# Substitutions in a minibinder against a Planktothrix SH3b domain-containing protein

The target was an SH3b domain-containing protein from Planktothrix.

Target sequence: MRLIITHTTLLKLRPVDSSALTEAQKINFPVGSRLILSSYEDHNPDHYKLTLVASLGSGNDKSMVWYVYKPHGLVVLSDREFATVNLSTDTNLNVRSSPHVVSDNVIYKIPNHVGVELIECCFNQQLWWLGKPLGDDKKAYGWMSAKYLNLYTPEGCSM

Starting minibinder: SMKEETERALVILRDILLDMVYQATQTLADATNKAPREGTPESKRELFEAFLTYRAVKAAHKATKAAIERVRAQ

A model of the two together, with the target as the first chain:
């Protein structure tokens, strides 16, 4: 189970306004950060209560239990990865029926900067991801070259 | 009971494997960006090794989750 940070935010030791907390009781996480959860609760209208797989913080403020503002986090129950299309030119990414480059296996194209969900990868001369555009139930899963995808990573996570 | 102890051990293992998946995903993302930039045989090998690690820990995590569900269903 993972939390994806969708807006730069604070993890807090208590579900209160950040002005009521010391600097040691809150941790900044930039957009794209990913946190591994053992569980979560819909704690109140504004916050998820998160139980992490490892503690964050230091000293007396070290804890596995933190709170996040709900609009800033997406809880993902699947082992799916997420990415954005990242082409160097204003072109479209080919989505293919098989993990290799041939002229007749393109099943559709995705615009640059569009978000995708990824469910599998394989290696065939290069890394390939199996996925589809986020929020498009009508699109089939297809193979995309990893070199044109920016995976969401927790680059701001100090875990 | 033996069932409860087995479930606790599997939950601990699942949580350890989740941390390993997190680390493997970061390594894979870094290697994916590095390989086209550098274009060397070493950078391509690093990408392939990161892929193999990611696939192995991801599979182990999925198998552990399935084992927990089977124990709970008994």

All structures and binding effects described here were predicted by computation, and none was measured.

## 1. D15L and F51L

The first mutant combined D15L with F51L and ranked lower than the starting design, which remained the incumbent. On binder helix 2, Phe51 had rested against target Cys121, Cys122, Phe123 and Leu127, while Asp15 on helix 1 had no stable partner. The mutant could not be placed reliably. Loss of the broad aromatic face was a plausible cause, although neither substitution was tested alone.

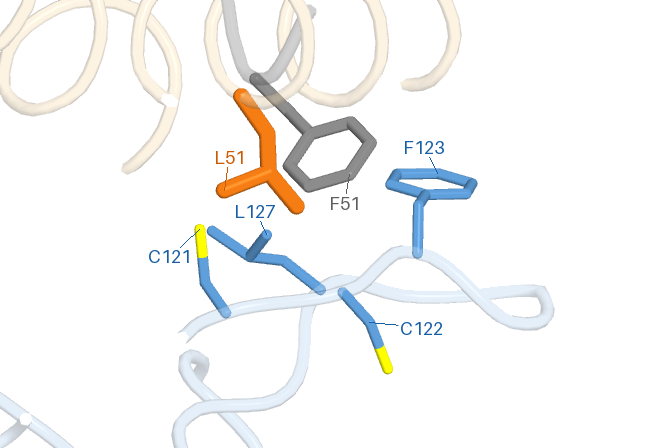
F51L overlaid on the incumbent's pose, with the old side chain gray, the new one orange, and target Cys121, Cys122, Phe123 and Leu127 blue. Each close-up shows one of several predicted models, with close polar atoms joined by dashes; the text follows the consensus of the predictions, so the two can differ.

## 2. Y54F and K65R

Predicted affinity fell with Y54F and K65R, both on helix 2. Binder Tyr54 had hydrogen-bonded to target Glu81 and touched Cys121 and Trp129, while binder Lys65 had formed a salt bridge with target Asp79. No dependable pose emerged. Arginine preserves the positive charge, whereas phenylalanine lacks the hydroxyl, so the missing hydrogen bond was the likelier explanation.

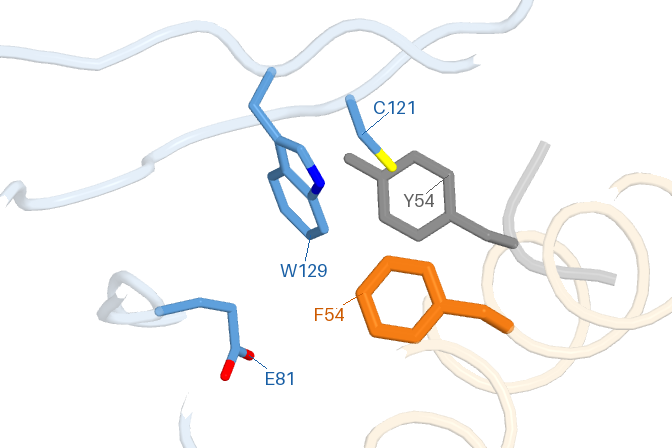
Y54F beside target Glu81, Cys121 and Trp129.

## 3. T25L and A29F

The calculation favored T25L with A29F, and this mutant became the incumbent. Thr25 and Ala29 on binder helix 1 had only grazed the target. The new leucine reached target Glu81, Trp129 and Leu151, and the phenylalanine settled among Ala83, Trp129, Leu149, Asn150 and Leu151.

Filling this largely nonpolar patch probably outweighed the packing lost between binder Tyr22 and target Pro154, and between binder Tyr54 and target Glu81.

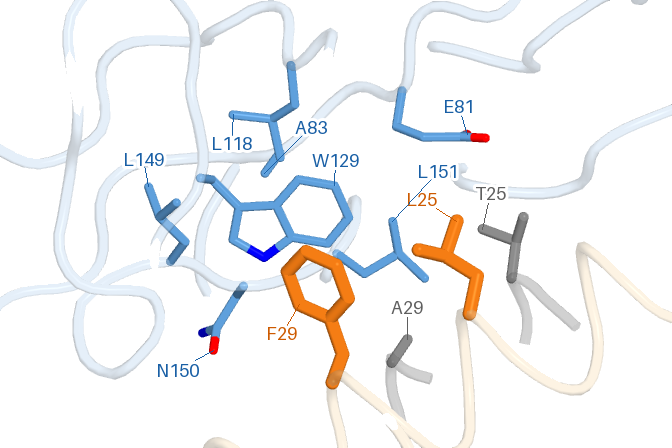
T25L and A29F among target residues including Glu81, Ala83, Trp129 and Leu151.

## 4. D15E and L25A

Pairing D15E with L25A lowered the rank. On binder helix 1, Glu15 made fuller contact with target Ile36 and Val53 than aspartate had, but binder Ala25 kept only target Glu81, losing Trp129 and Leu151. Binder Tyr54 regained its packing against that glutamate, while binder Lys58 lost its salt bridge to it. Alanine was probably too short to cover the hydrophobic surface that leucine had buried.

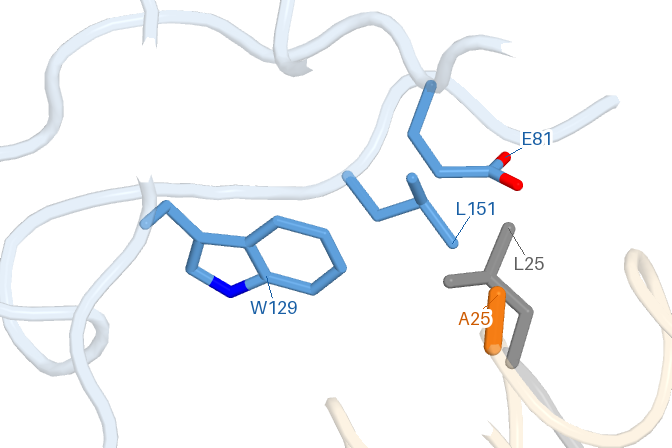
L25A facing target Glu81, Trp129 and Leu151.

## 5. D19E and F51W

D19E and F51W were disfavored by the calculation. On binder helix 1, Glu19 reached target Ile36, where aspartate had made no lasting contact. Binder Trp51 retained target Cys122, Phe123 and Leu127 but lost Cys121. This suggested that the larger ring system fitted less well than phenylalanine, though the added glutamate could also have contributed.

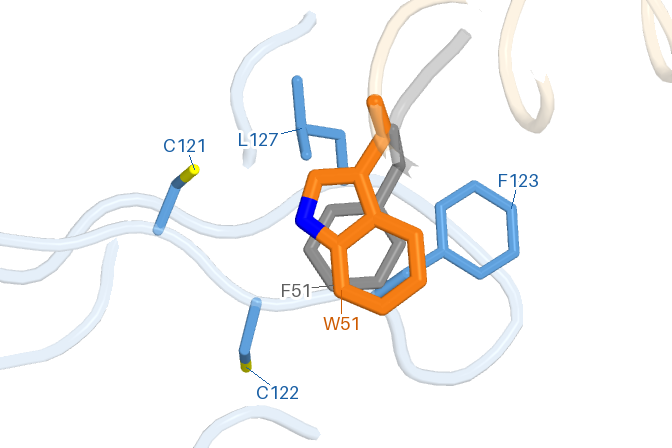
F51W with target Cys121, Cys122, Phe123 and Leu127.

## 6. D15L and F51V

With D15L and F51V, predicted affinity fell sharply. Binder Asp15 had only brushed target Ile36 and Val53, whereas binder Phe51 had covered the target strands around Phe123 and Leu127. The mutant's position was too uncertain to assign contacts. Valine is short, branched near the backbone and less suited to helices, so it probably replaced the ring poorly.

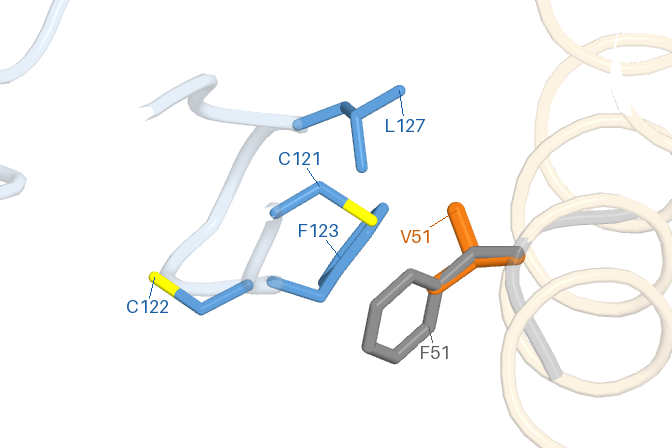
F51V superimposed on the incumbent's pose near target Cys121, Cys122, Phe123 and Leu127.

## 7. L18F and F29Y

The mutant carrying L18F and F29Y on helix 1 ranked far lower. Binder Leu18 had touched target Ile36, and binder Phe29 had occupied the patch around target Trp129 and Leu151. The calculation found no convincing arrangement for the mutant. Burying a hydroxyl without a partner can be costly, as can crowding in another ring, but the two possibilities could not be separated.

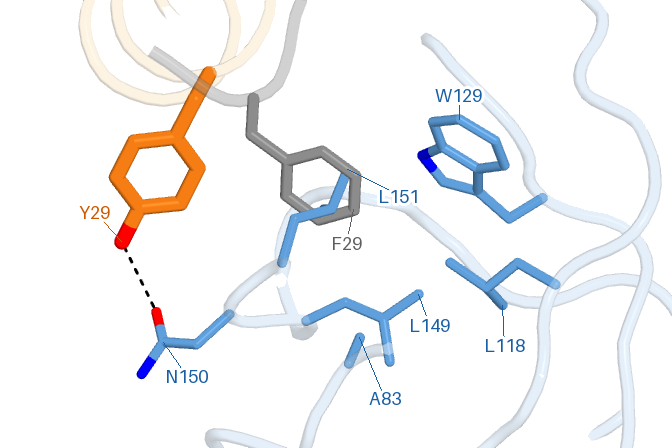
F29Y amid target Ala83, Leu118, Trp129, Leu149, Asn150 and Leu151.

## 8. Y22G and N33H

Y22G and N33H raised predicted affinity greatly, and both were carried forward. On binder helix 1, Asn33 had scarcely reached target Leu149 and Asn150; histidine hydrogen-bonded to the Leu149 backbone and to Asn150. Binder Tyr22 had hydrogen-bonded to target Arg2 and lain against Arg2, Arg34 and Ile36, whereas glycine merely skimmed Arg34.

The histidine's new bonds offered the simplest explanation, although the gain belonged to the pair.

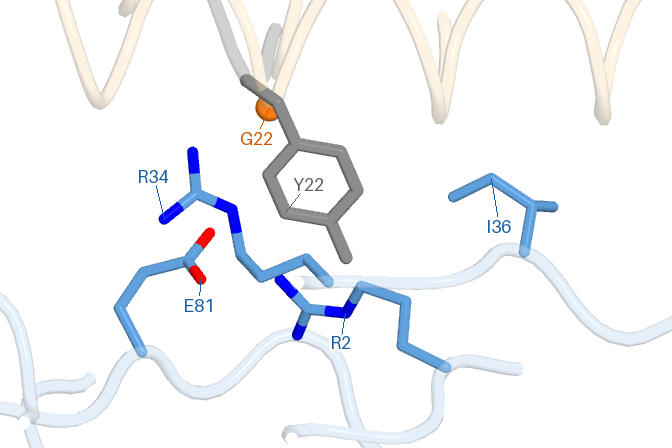
Y22G near target Arg2, Arg34, Ile36 and Glu81.

## 9. G22S and K58R

G22S with K58R left the rank essentially unchanged, and the incumbent stayed. Binder Ser22, like glycine, made only glancing contact. On binder helix 2, Lys58 had bonded to the backbone of target Asp79 and paired with Glu81; arginine instead engaged the target's Ile119 backbone and Glu120. One set of polar interactions appeared to replace another of similar value.

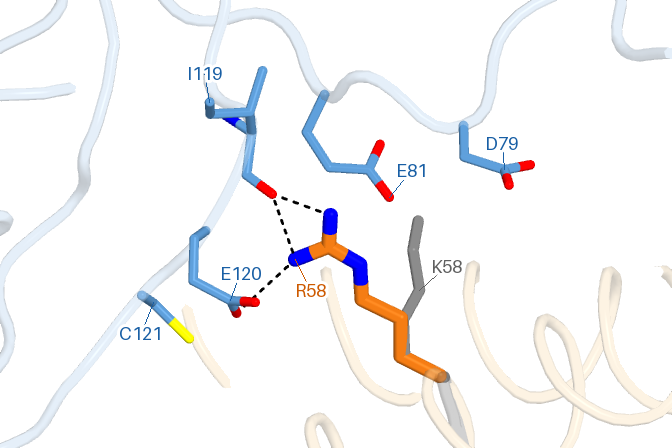
K58R with target Asp79, Glu81, Ile119, Glu120 and Cys121.

## 10. V21R and G22Y

Combining V21R and G22Y gave a mutant that ranked higher and became the incumbent. On binder helix 1, Val21 had hardly met target Glu81, but arginine formed salt bridges with both Asp79 and Glu81. The restored binder Tyr22 leaned on target Arg2 and Arg34.

Elsewhere, binder Leu18 moved from target Ile36 to Asp79, and binder Phe29 and His33 gained target Leu118 and Lys147, respectively. Binder Asp15 lost target Val53, and binder Lys58 lost its bond to the target Asp79 backbone. Matching the acidic patch with a long, positive side chain plausibly helped, but its share was not isolated.

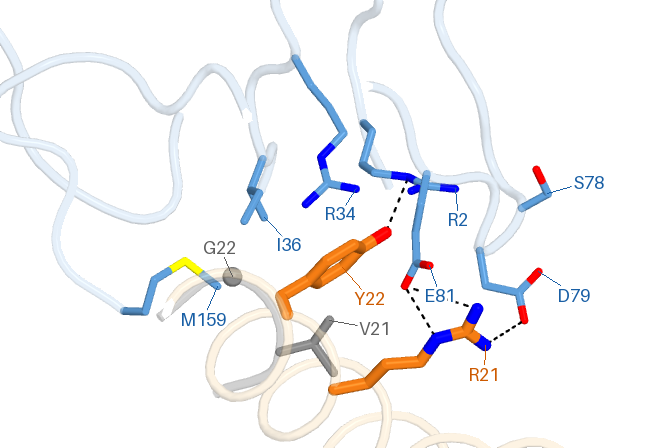
V21R and G22Y among target residues including Arg2, Arg34, Asp79 and Glu81.

## 11. L47Y and F51A

The calculation strongly disfavored L47Y with F51A. Leu47 and Phe51, a turn apart on binder helix 2, had both contacted target Phe123, and no trustworthy complex was modelled after their replacement. Alanine removed the ring that had also spanned target Cys121, Cys122 and Leu127, and a nearby tyrosine apparently could not compensate.

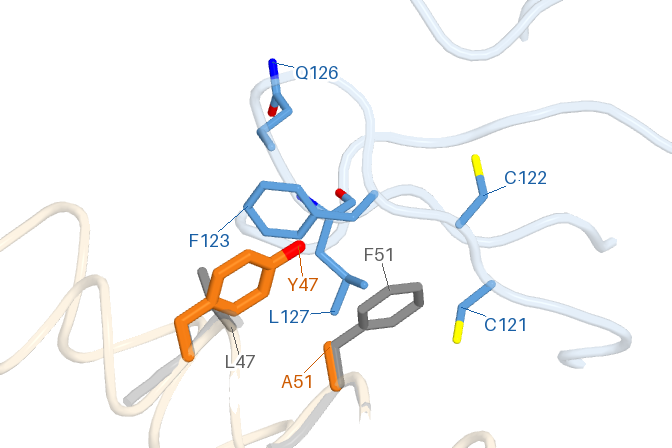
L47Y and F51A overlaid on the incumbent's pose beside target Cys121, Cys122, Phe123, Gln126 and Leu127.

## 12. L18F and Y54L

After L18F and Y54L, predicted affinity dropped steeply. Binder position 18 exchanged target Asp79 for Arg2. Binder Leu54 still touched target Trp129 but lacked tyrosine's contacts with Glu81 and Cys121, including the hydrogen bond.

Binder Thr32 gained target Lys147, but binder Leu28, Phe29 and Lys58 lost target Trp129, Leu118 and the Ile119 backbone bond, respectively. The substitutions thus seemed to disturb the seating of both helices.

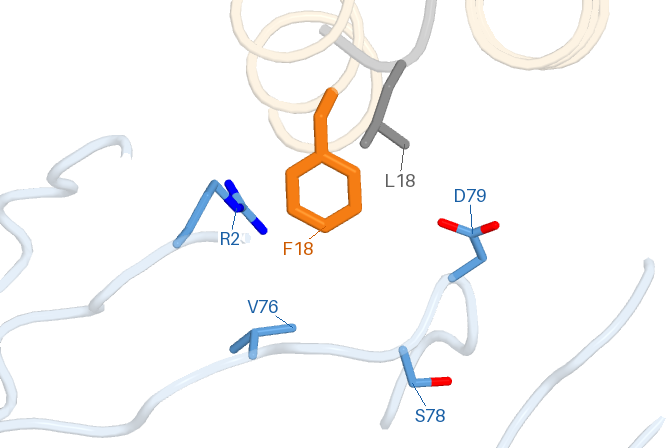
L18F near target Arg2, Val76, Ser78 and Asp79.

## 13. R21K and H61Y

R21K and H61Y made little difference to predicted affinity and were not retained. Binder Lys21 kept the salt bridge to target Glu81 but not the one to Asp79. On binder helix 2, Tyr61 lay against target Asp79 as histidine had. Binder Tyr22 traded packing on target Arg34 for a hydrogen bond to the Arg80 backbone, and binder His33 lost target Lys147. These shifts may have roughly cancelled.

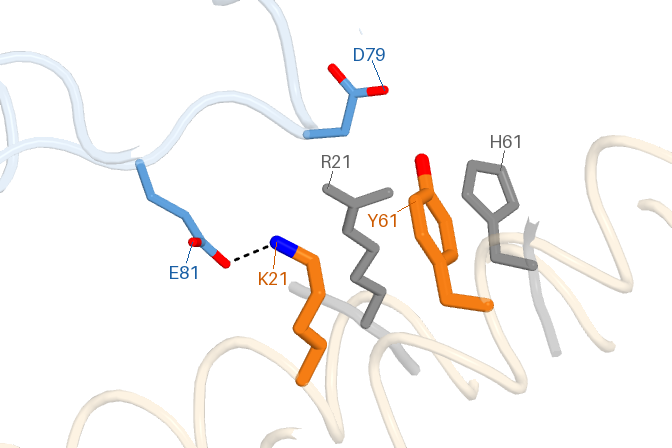
R21K and H61Y beside target Asp79 and Glu81.

## 14. R55K and K62E

The helix 2 substitutions R55K and K62E ranked about level with the incumbent, which was kept. Binder Arg55 had lacked a steady partner, whereas lysine formed a salt bridge with target Glu120, touched Cys121 and bonded to its backbone. Reversing the charge at binder position 62 removed a bridge to target Glu120 and placed an acid near Asp79. Binder His33 also lost target Lys147. The new attraction may have offset these costs.

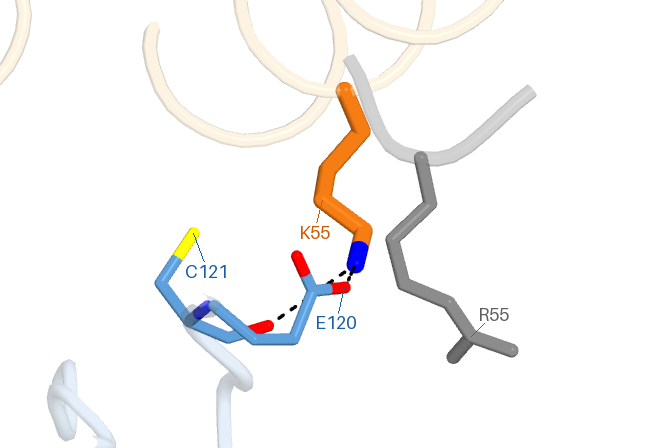
R55K with target Glu120 and Cys121.

## 15. R21K and Y22E

R21K together with Y22E ranked lower. Binder Glu22 formed salt bridges with target Arg2 and Arg34, where tyrosine had packed, but also approached the negative Glu81. Binder Lys21 kept its bridge to target Glu81, lost Asp79 and sat near the positive Arg2.

Packing shifted too: binder Leu18 left target Asp79 for Met1 and Ile36, and binder Phe29 and Tyr54 lost packing against target Leu118 and Glu81, respectively. Repulsion and rearrangement probably outweighed the new bridges.

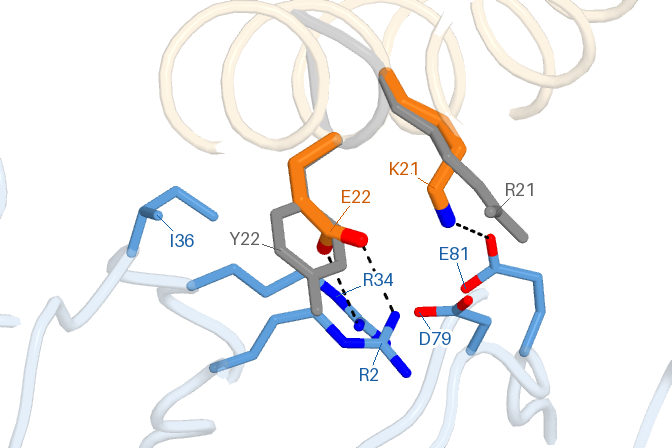
R21K and Y22E, with the old binder superimposed on the new pose, near target Arg2, Arg34, Ile36, Asp79 and Glu81.

## 16. L25E and Y54F

L25E plus Y54F was heavily disfavored by the calculation. Binder Leu25 and Tyr54 had both contacted target Glu81 and Trp129, and the mutant had no well-defined placement. In the incumbent's geometry, glutamate would have brought a negative charge onto a nonpolar surface beside another acid, while phenylalanine would have removed the hydrogen bond to that acid. Either could have contributed.

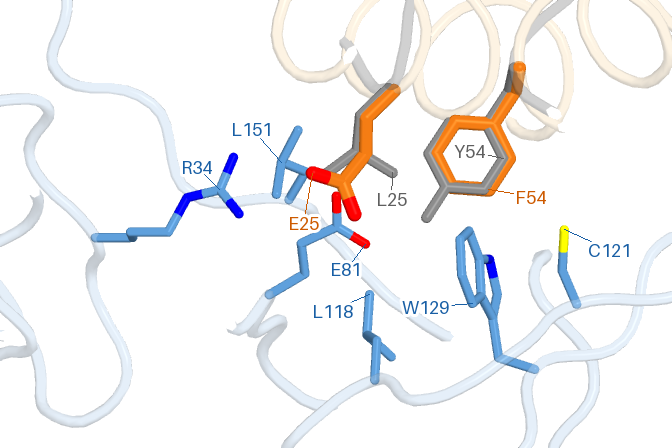
L25E and Y54F overlaid on the incumbent's pose among target residues including Glu81, Cys121, Trp129 and Leu151.

## The final design and what the predictions favored

Mutant 10 was the best overall. It differed from the start by V21R, T25L, A29F and N33H, ranked far higher, and had a confidently predicted interface.

Final sequence: SMKEETERALVILRDILLDMRYQALQTLFDATHKAPREGTPESKRELFEAFLTYRAVKAAHKATKAAIERVRAQ

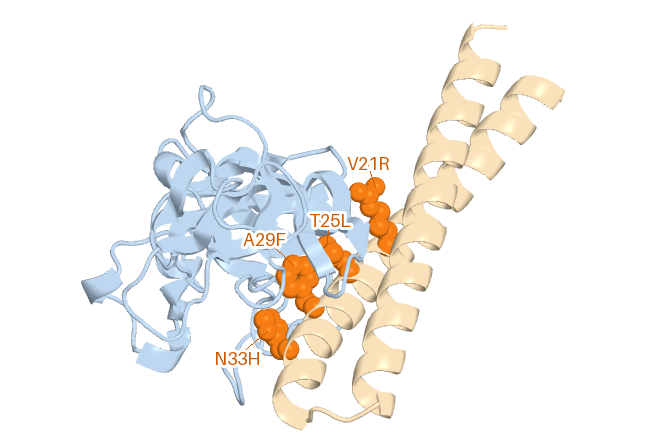
The whole final complex, with the target pale blue, the binder pale orange and side chains that differ from the start as orange spheres.

On binder helix 1, the predictions favored hydrophobic Leu25 and Phe29 over target Trp129 and Leu151, with binder His33 hydrogen-bonding at the edge of that patch. On helix 2, they favored binder Phe51 against the target strands around Phe123, and binder Tyr54, whose ring met target Trp129 and whose hydroxyl could bond to Glu81. Positive side chains at binder positions 21, 58, 62 and 65 complemented target Asp79, Glu81 and Glu120, and this polar region tolerated several exchanges.

Because substitutions came in pairs, the warnings for individual positions remained inferences. Every mutant that replaced binder Phe51 or Tyr54 ranked lower, as did those that shortened or charged Leu25, added a hydroxyl to Phe29, enlarged Leu18 or made position 22 acidic. Overall, the predictions favored a closely fitted nonpolar core, bordered by charges that reached opposite partners without approaching like ones.